# Side-chain replacements in a minibinder for ethanolamine-phosphate cytidylyltransferase

The starting design was a 74-residue helical minibinder modelled against ethanolamine-phosphate cytidylyltransferase from Pseudomonadota. All structures and binding outcomes here were predicted by computer, not measured.

Target sequence: MGEAEPAQPVWIYVDVVCDLFHHGHVEFFRRARALGDRLVVGLVSDADVASYKPPPILSFAERRAVLQSCRHVDRVLDTPAPLHCTRAFLDQIGAHYVCHGDDMSEEHLLFWYGDLARTGGLRKVPYTTTISSREIVSRVVQRYMAGTLREG

Starting sequence: MDLSKMTEGELIAELRRAAERLDRDAVYAVADELRRRNPEMMEGFKGAELLKRRSATDDDLRELAAFLKIPKDV

Modelled complex:
């Protein structure tokens, strides 16, 4: 019998911006965690987000506090997620796999995840949602422009 | 602009902006600095050799800018 009993839980890592928390984030975390036993989350810093979009609406500390209360998140890193997730980094934090949504091309996965993408250290889950941080902002702006936004 | 003091994220943002404005000197300088810090990342897309050999066309730069706009975002 070649099957071995695992001695420790399997940890899945995700790196996220996770601004304006919504149910799409919850479902993503649930699916990522289900790839193993535990989920550890790293938050991308405002400085690193600047490479590809405007900064988050919520501060790093505010986003971290929300994630620390999420049912599907077992640990939130104290420090910002590294821009590039390597095998060495996963080993440092005690994680076995990194997980990403399934909407990124292989070339982009190689750009952001390198050797992990090539060697089976990266796992994918569906990420499809009817809500986004941009949609939430759009609704707020629309209500403000229409004079119907509550101010308290 | 002192590239040695910029974070990787700031360098990636500058690479995208330099490519958008077709500023080859800036693109190559930033790409060289990113390659020095993280060669695996710079080898992760097909444009990397063009940046290393300094042979990118305007269309290559536009394609690079578009590539760098895809957010790492959840």
């Amino acid at each position: 019998m070649g099957e071995a009993e695992p001695a420790q839980p399997v940890w899945i890592y995700v790196d996220v911006v996770c601004d304006l928390f919504h149910h799409g984030h919850v479902e993503f975390f649930r699916r990522a965690r289900a790839l193993g036993d535990r989920l550890v989350v790293g938050l991308v810093s405002d400085a690193d987000v600047a490479s590809y979009k405007p900064p988050p609406i919520l501060s790093f500390a505010e986003r971290r506090a929300v994630l620390q209360s999420c049912r599907h998140v077992d640990r939130v890193l104290d420090t910002p997620a590294p821009l590039h997730c390597t095998r060495a980094f996963l080993d440092q934090i005690g994680a076995h796999y990194v997980c990403h949504g399934d909407d990124m091309s292989e070339e982009h996965l190689l750009f952001w995840y390198g050797d992990l993408a090539r060697t089976g250290g990266l796992r994918k889950v569906p990420y499809t949602t009817t809500i986004s941080s941009r949609e939430i902002v759009s609704r707020v702006v629309q209500r403000y422009m229409a004079g119907t936004l509550r101010e308290g | 602009m002192d590239l040695s003091k910029m974070t990787e994220g700031e360098l990636i943002a500058e690479l995208r902006r330099a490519a958008e404005r077709l500023d080859r000197d800036a693109v190559y300088a930033v790409a060289d600095e990113l390659r020095r810090r993280n060669p695996e990342m710079m080898e992760g897309f097909k444009g990397a050799e063009l940046l290393k050999r300094r042979s990118a066309t305007d269309d290559d730069l536009r394609e690079l800018a578009a590539f760098l706009k895809i957010p790492k975002d959840v």

The binder gathered Ile12, Met41, Phe45, Phe67 and Leu68 around Phe111, an aromatic residue on a target helix. Its first helix also met target Ser51, and its third reached target Asp115 and Arg118. The binder's C-terminal tail extended toward the target's Asp15 to Cys18 segment, making salt bridges and backbone hydrogen bonds. Each mutant was compared with its parent, the best design at that point.

## V74M

Replacing the binder's terminal Val74 with methionine was computed to be neutral. Valine had rested against target Val16, Phe28 and Tyr127, pairing its backbone with Val17 and Cys18. Methionine kept the Val16 and Cys18 interactions, lost the others and bonded through its backbone to target His25, apparently an even trade. Val74 stayed.

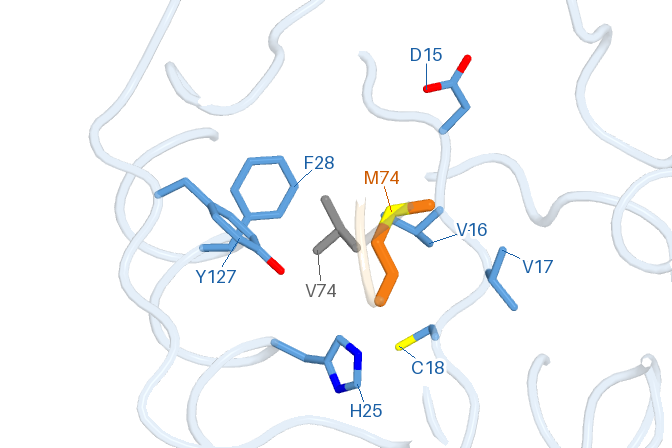
V74M is shown near target Val16, Val17, Cys18, His25, Phe28 and Tyr127, with the old side chain gray, the new one orange and target residues blue. The close-ups each come from a single predicted structure, whose polar contacts are dashed; a bond that most other predictions lack is treated as absent in the text.

## F67L

F67L, in the binder's fifth helix, made little difference to predicted binding. Phenylalanine had lain against target Glu107, His108 and Phe111. Leucine gave up the packing with His108 but kept the backbone hydrogen bond to it and added another to target Trp112. A smaller hydrophobic group seemed sufficient, though it was not adopted.

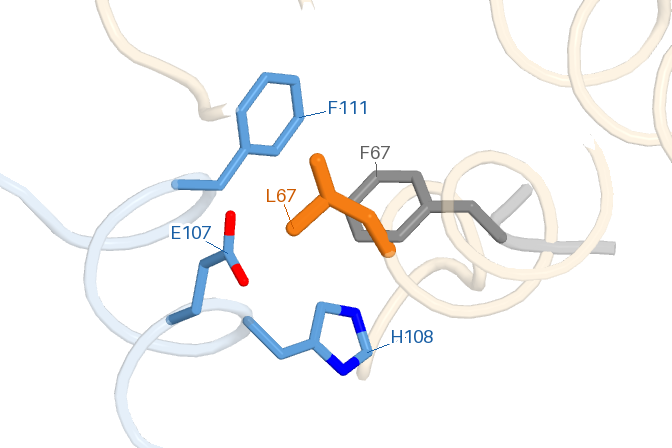
F67L is shown with target Glu107, His108 and Phe111.

## L68S

Serine in place of the neighboring binder residue, Leu68, was computed to be unfavorable. Leucine had helped cover target Phe111, which a short, polar side chain would do poorly. The mutant could not be placed reliably on the target, so this explanation rested on the parent's contacts alone. Leucine was retained.

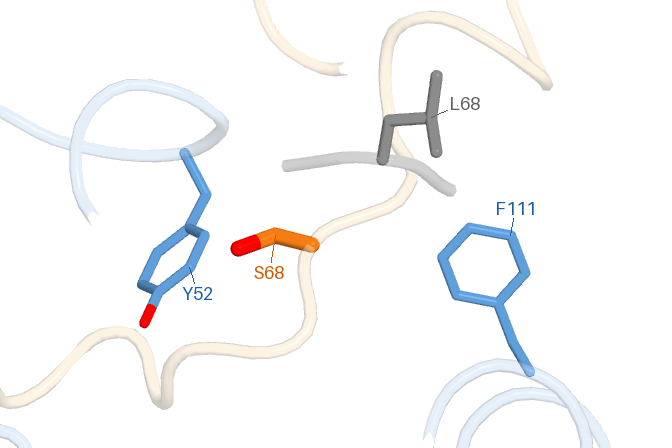
L68S is laid onto the parent's pose beside target Tyr52 and Phe111.

## F67S

The binder replacement F67S was computed to be strongly unfavorable and was dropped. No dependable binding arrangement emerged. Unlike leucine, serine probably offered too little nonpolar surface to substitute for the ring against target Glu107, His108 and Phe111.

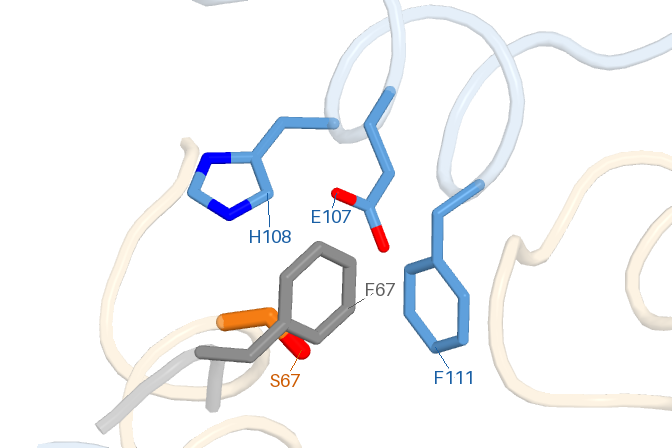
Target Glu107, His108 and Phe111 are drawn around F67S.

## F67Y

Tyrosine at binder position 67 was computed to be unfavorable, though less so than serine. The mutant's placement was again uncertain. Tyrosine preserved the ring that had met target Glu107, His108 and Phe111, so its hydroxyl may have been crowded or costly to bury. Together, these replacements suggested a preference for a fully nonpolar side chain, and Phe67 remained.

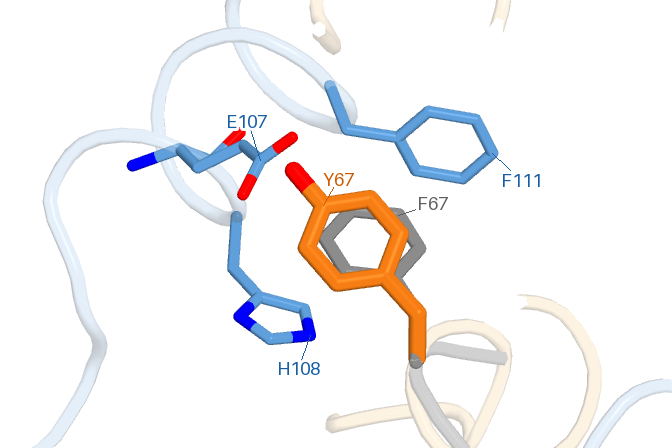
F67Y is superimposed on the parent's pose with target Glu107, His108 and Phe111.

## E40D

Shortening Glu40 to aspartate in the binder's third helix was computed to be favorable. Glutamate had formed a salt bridge with target Arg118 while pressing against the similarly charged Asp115. Aspartate kept the bridge and no longer pressed on Asp115, although it remained nearby, which may have eased repulsion.

Elsewhere, binder Asn38 gained a hydrogen bond to target His84 and binder Lys72 settled against target Leu83, while binder Ile12 and Val74 lost some packing. E40D was carried forward.

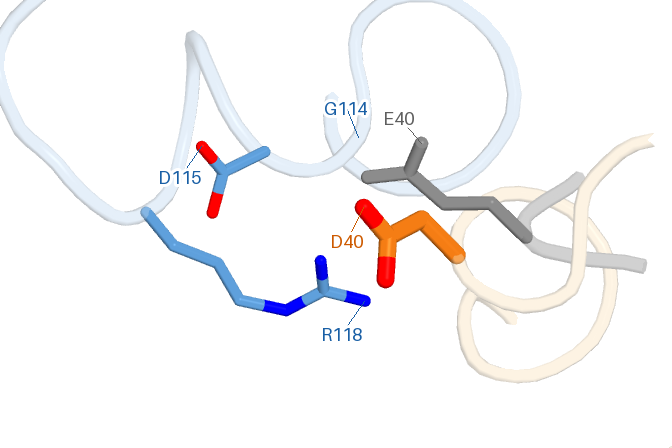
E40D is shown beside target Gly114, Asp115 and Arg118.

## V74I

Isoleucine at the binder's C-terminus was computed to be neutral and was not kept. Like valine, it touched target Phe28 and Tyr127 and paired with the backbone of Val17 and Cys18. As with methionine, a larger hydrophobic side chain brought no evident benefit, perhaps because this position relied largely on its backbone.

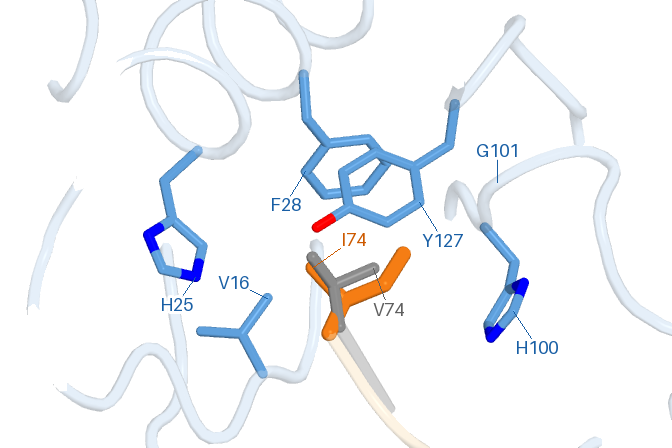
V74I appears among target Val16, His25, Phe28, His100 and Tyr127.

## K69I

K69I, in the binder's fifth helix, was computed to be unfavorable. Lysine had only grazed target Tyr52, and isoleucine scarcely reached target His108, so direct contacts explained little. The cost may have been indirect, since hydrogen bonds disappeared between binder Asn38 and target His84 and between binder Asp73 and target Tyr52, although binder Glu8 gained one to His84. Lys69 stayed.

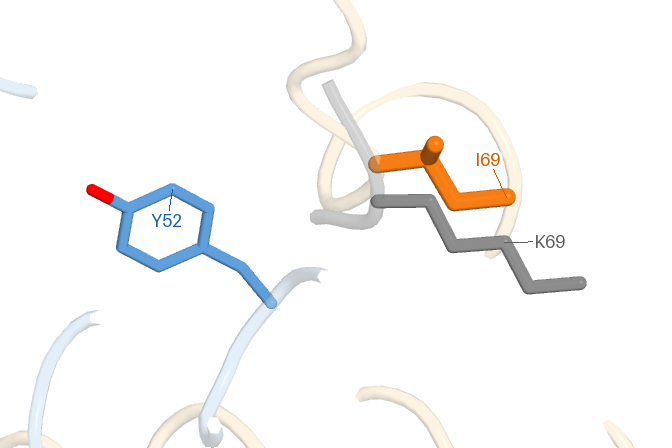
K69I is shown with target Tyr52.

## D73N

Changing Asp73 to asparagine in the binder's tail was computed to be favorable. In the parent, aspartate had touched target Val16 and Val17, hydrogen-bonded to Tyr52 and the Val17 backbone, and formed a salt bridge with Lys53. Asparagine kept the Val16 and Tyr52 interactions, held Lys53 through a backbone hydrogen bond, and bonded to both the side chain and backbone of target Asp15.

An amide can donate hydrogen bonds to an acid that would repel aspartate, which plausibly outweighed the lost salt bridge. Binder Lys72 also gained contact with target Tyr113, while binder Val74 left target Phe28. D73N joined E40D in the parent.

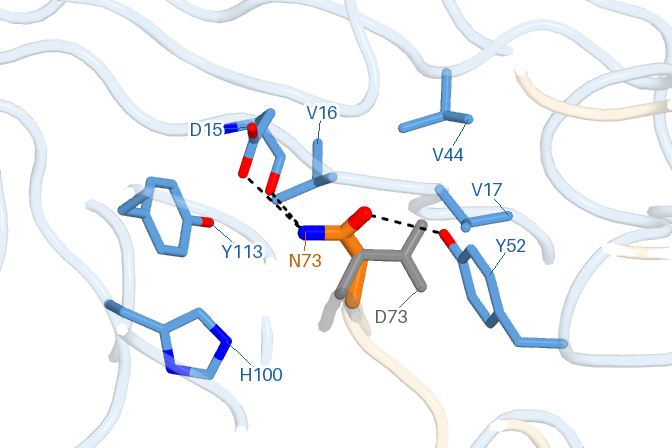
D73N is shown among target Asp15, Val16, Val17, Tyr52 and Tyr113.

## L68S on the E40D+D73N parent

In this background, L68S was computed to be strongly unfavorable and was discarded. Binder Leu68 had still leaned on target Phe111, and serine again left the complex without a trustworthy model. The adopted replacements apparently had not reduced the need for this hydrophobic contact.

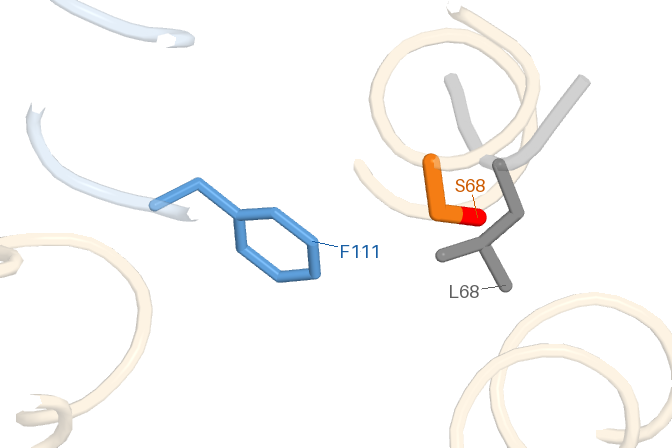
L68S is shown next to target Phe111.

## I12L

Predicted binding was essentially unchanged by I12L in the binder's first helix. Isoleucine had contacted target Ser51 and Trp112, whereas leucine contacted Phe111 and Trp112. The differently branched side chain seemed to exchange one patch for another of similar value, and Ile12 was retained.

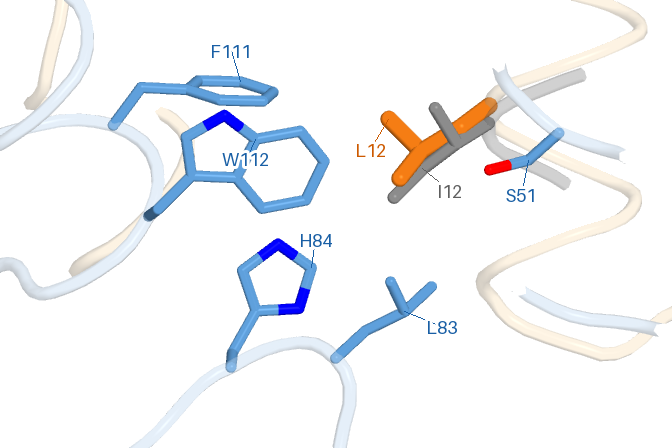
I12L appears with target Ser51, Leu83, His84, Phe111 and Trp112.

## G44S

G44S, in the binder's third helix, was computed to be favorable. Glycine had only skimmed target Glu107, Leu110 and Phe111, while serine sat against Leu110. A small side chain may have filled a gap or steadied the helix, since serine is less flexible than glycine.

Binder Glu8 also gained packing with target Leu83 and a hydrogen bond to His84, and binder Pro71 moved from target Tyr52 to Lys53, so the benefit need not have been wholly local. The parent became E40D+G44S+D73N.

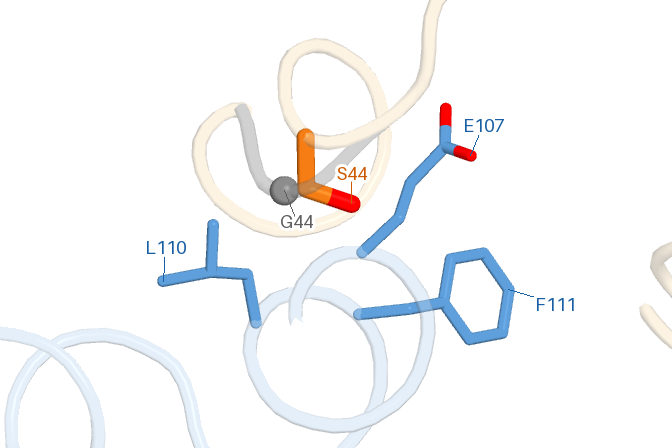
G44S is shown facing target Glu107, Leu110 and Phe111.

## K72H

Histidine in place of the binder's tail residue Lys72 was computed to be strongly unfavorable. Lysine had formed a salt bridge with target Asp15, lain along Tyr52, Trp112 and Tyr113, and hydrogen-bonded to His100 and the Leu83 backbone. Histidine instead touched target Val44 and bonded to Tyr52, and the binder shifted on the target.

Shorter and mostly uncharged, histidine probably could not mimic a flexible chain carrying a positive charge past aromatic rings to an acid. New contacts from binder Arg16 to target Ser51 and Tyr52 did not compensate, and lysine stayed.

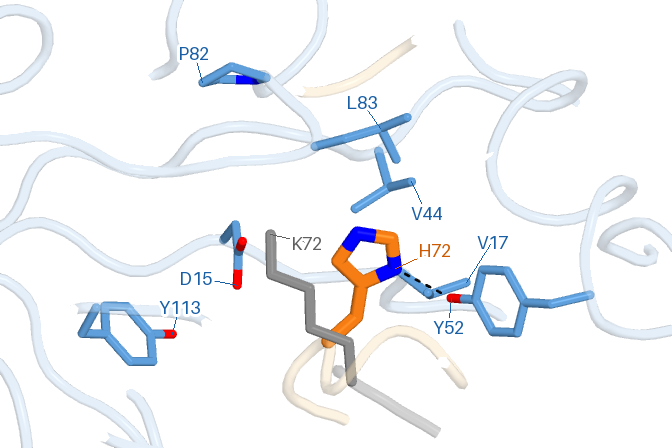
K72H is shown among target Asp15, Val44, Tyr52, Leu83 and Tyr113.

## A48H

A48H, in the binder's fourth helix, was computed to be highly unfavorable and was rejected. Neither residue made lasting contact with the target, so direct interactions did not explain the result. The bulkier histidine may have disturbed the binder's own packing. Although some contacts appeared elsewhere, binder Lys72 lost those with target His100 and Trp112, and binder Glu8 parted from target Leu83.

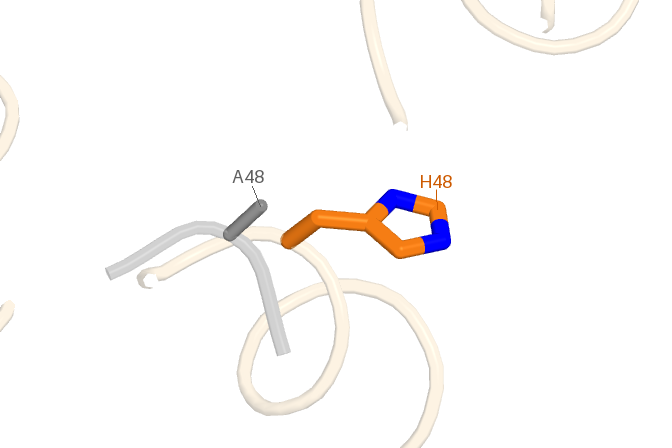
A48H is shown with no target residue near enough to draw.

## I70T

Threonine at binder position 70, at the base of the tail, was computed to be neutral. It lay against target His108 as isoleucine had, and binder Asn73 gained packing with target Asp15. This site seemed to tolerate a smaller, more polar branched residue. The parent kept Ile70.

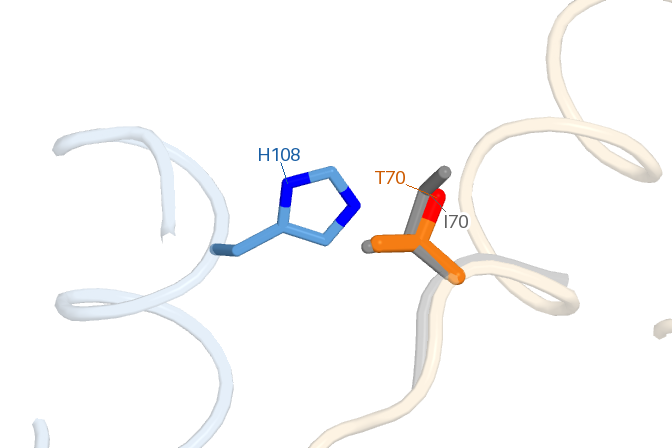
I70T is drawn beside target His108.

## R16Q

R16Q, in the binder's first helix, left computed binding about the same and was not adopted. Arginine had merely brushed target Ala50 and Ser51 in this parent, and glutamine found no consistent partner, so there was probably little to lose.

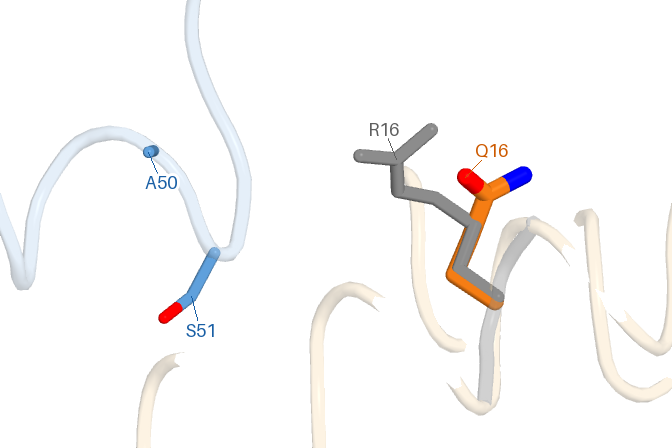
R16Q is shown with target Ala50 and Ser51.

## The final design: E40D+G44S+D73N

The best design carried E40D+G44S+D73N. Its binding was computed to be far more favorable than that of the starting design, and its interface was predicted with confidence.

Final sequence: MDLSKMTEGELIAELRRAAERLDRDAVYAVADELRRRNPDMMESFKGAELLKRRSATDDDLRELAAFLKIPKNV

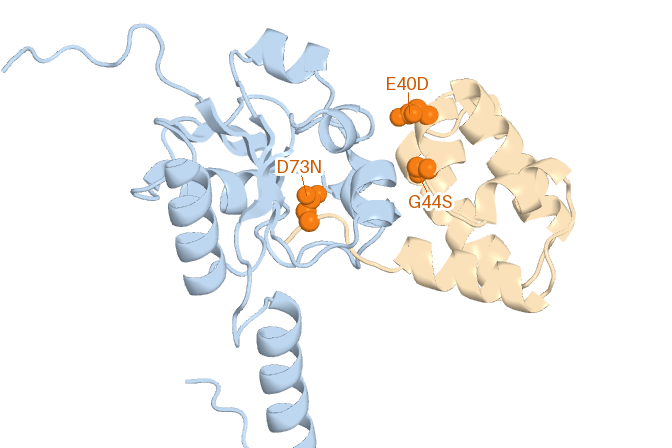
The final complex is shown with the target pale blue, the binder pale orange and the side chains changed by E40D+G44S+D73N as orange spheres.

## What this target wants from a binder

The predictions favored a hydrophobic cluster around target Phe111, supplied by binder Ile12, Met41, Phe45, Phe67 and Leu68, although positions 41 and 45 were never varied. Phenylalanine or leucine suited position 67, leucine suited 68, and isoleucine or leucine suited 12. Beside this cluster, the models preferred serine at binder position 44, against target Leu110, and the shorter acid at 40, pairing with target Arg118 without pressing on Asp115.

In the binder's tail, the predictions favored partners for target Asp15: a long, positive lysine at 72 and a neutral hydrogen-bond donor, asparagine, at 73. Position 74 accepted each hydrophobic residue tried, all of which kept backbone pairing with target Cys18.

The predictions argued against serine at binder positions 67 or 68, tyrosine at 67 and histidine at 72. They also disfavored histidine at 48 and isoleucine at 69, so having little contact with the target did not make a position safe to change.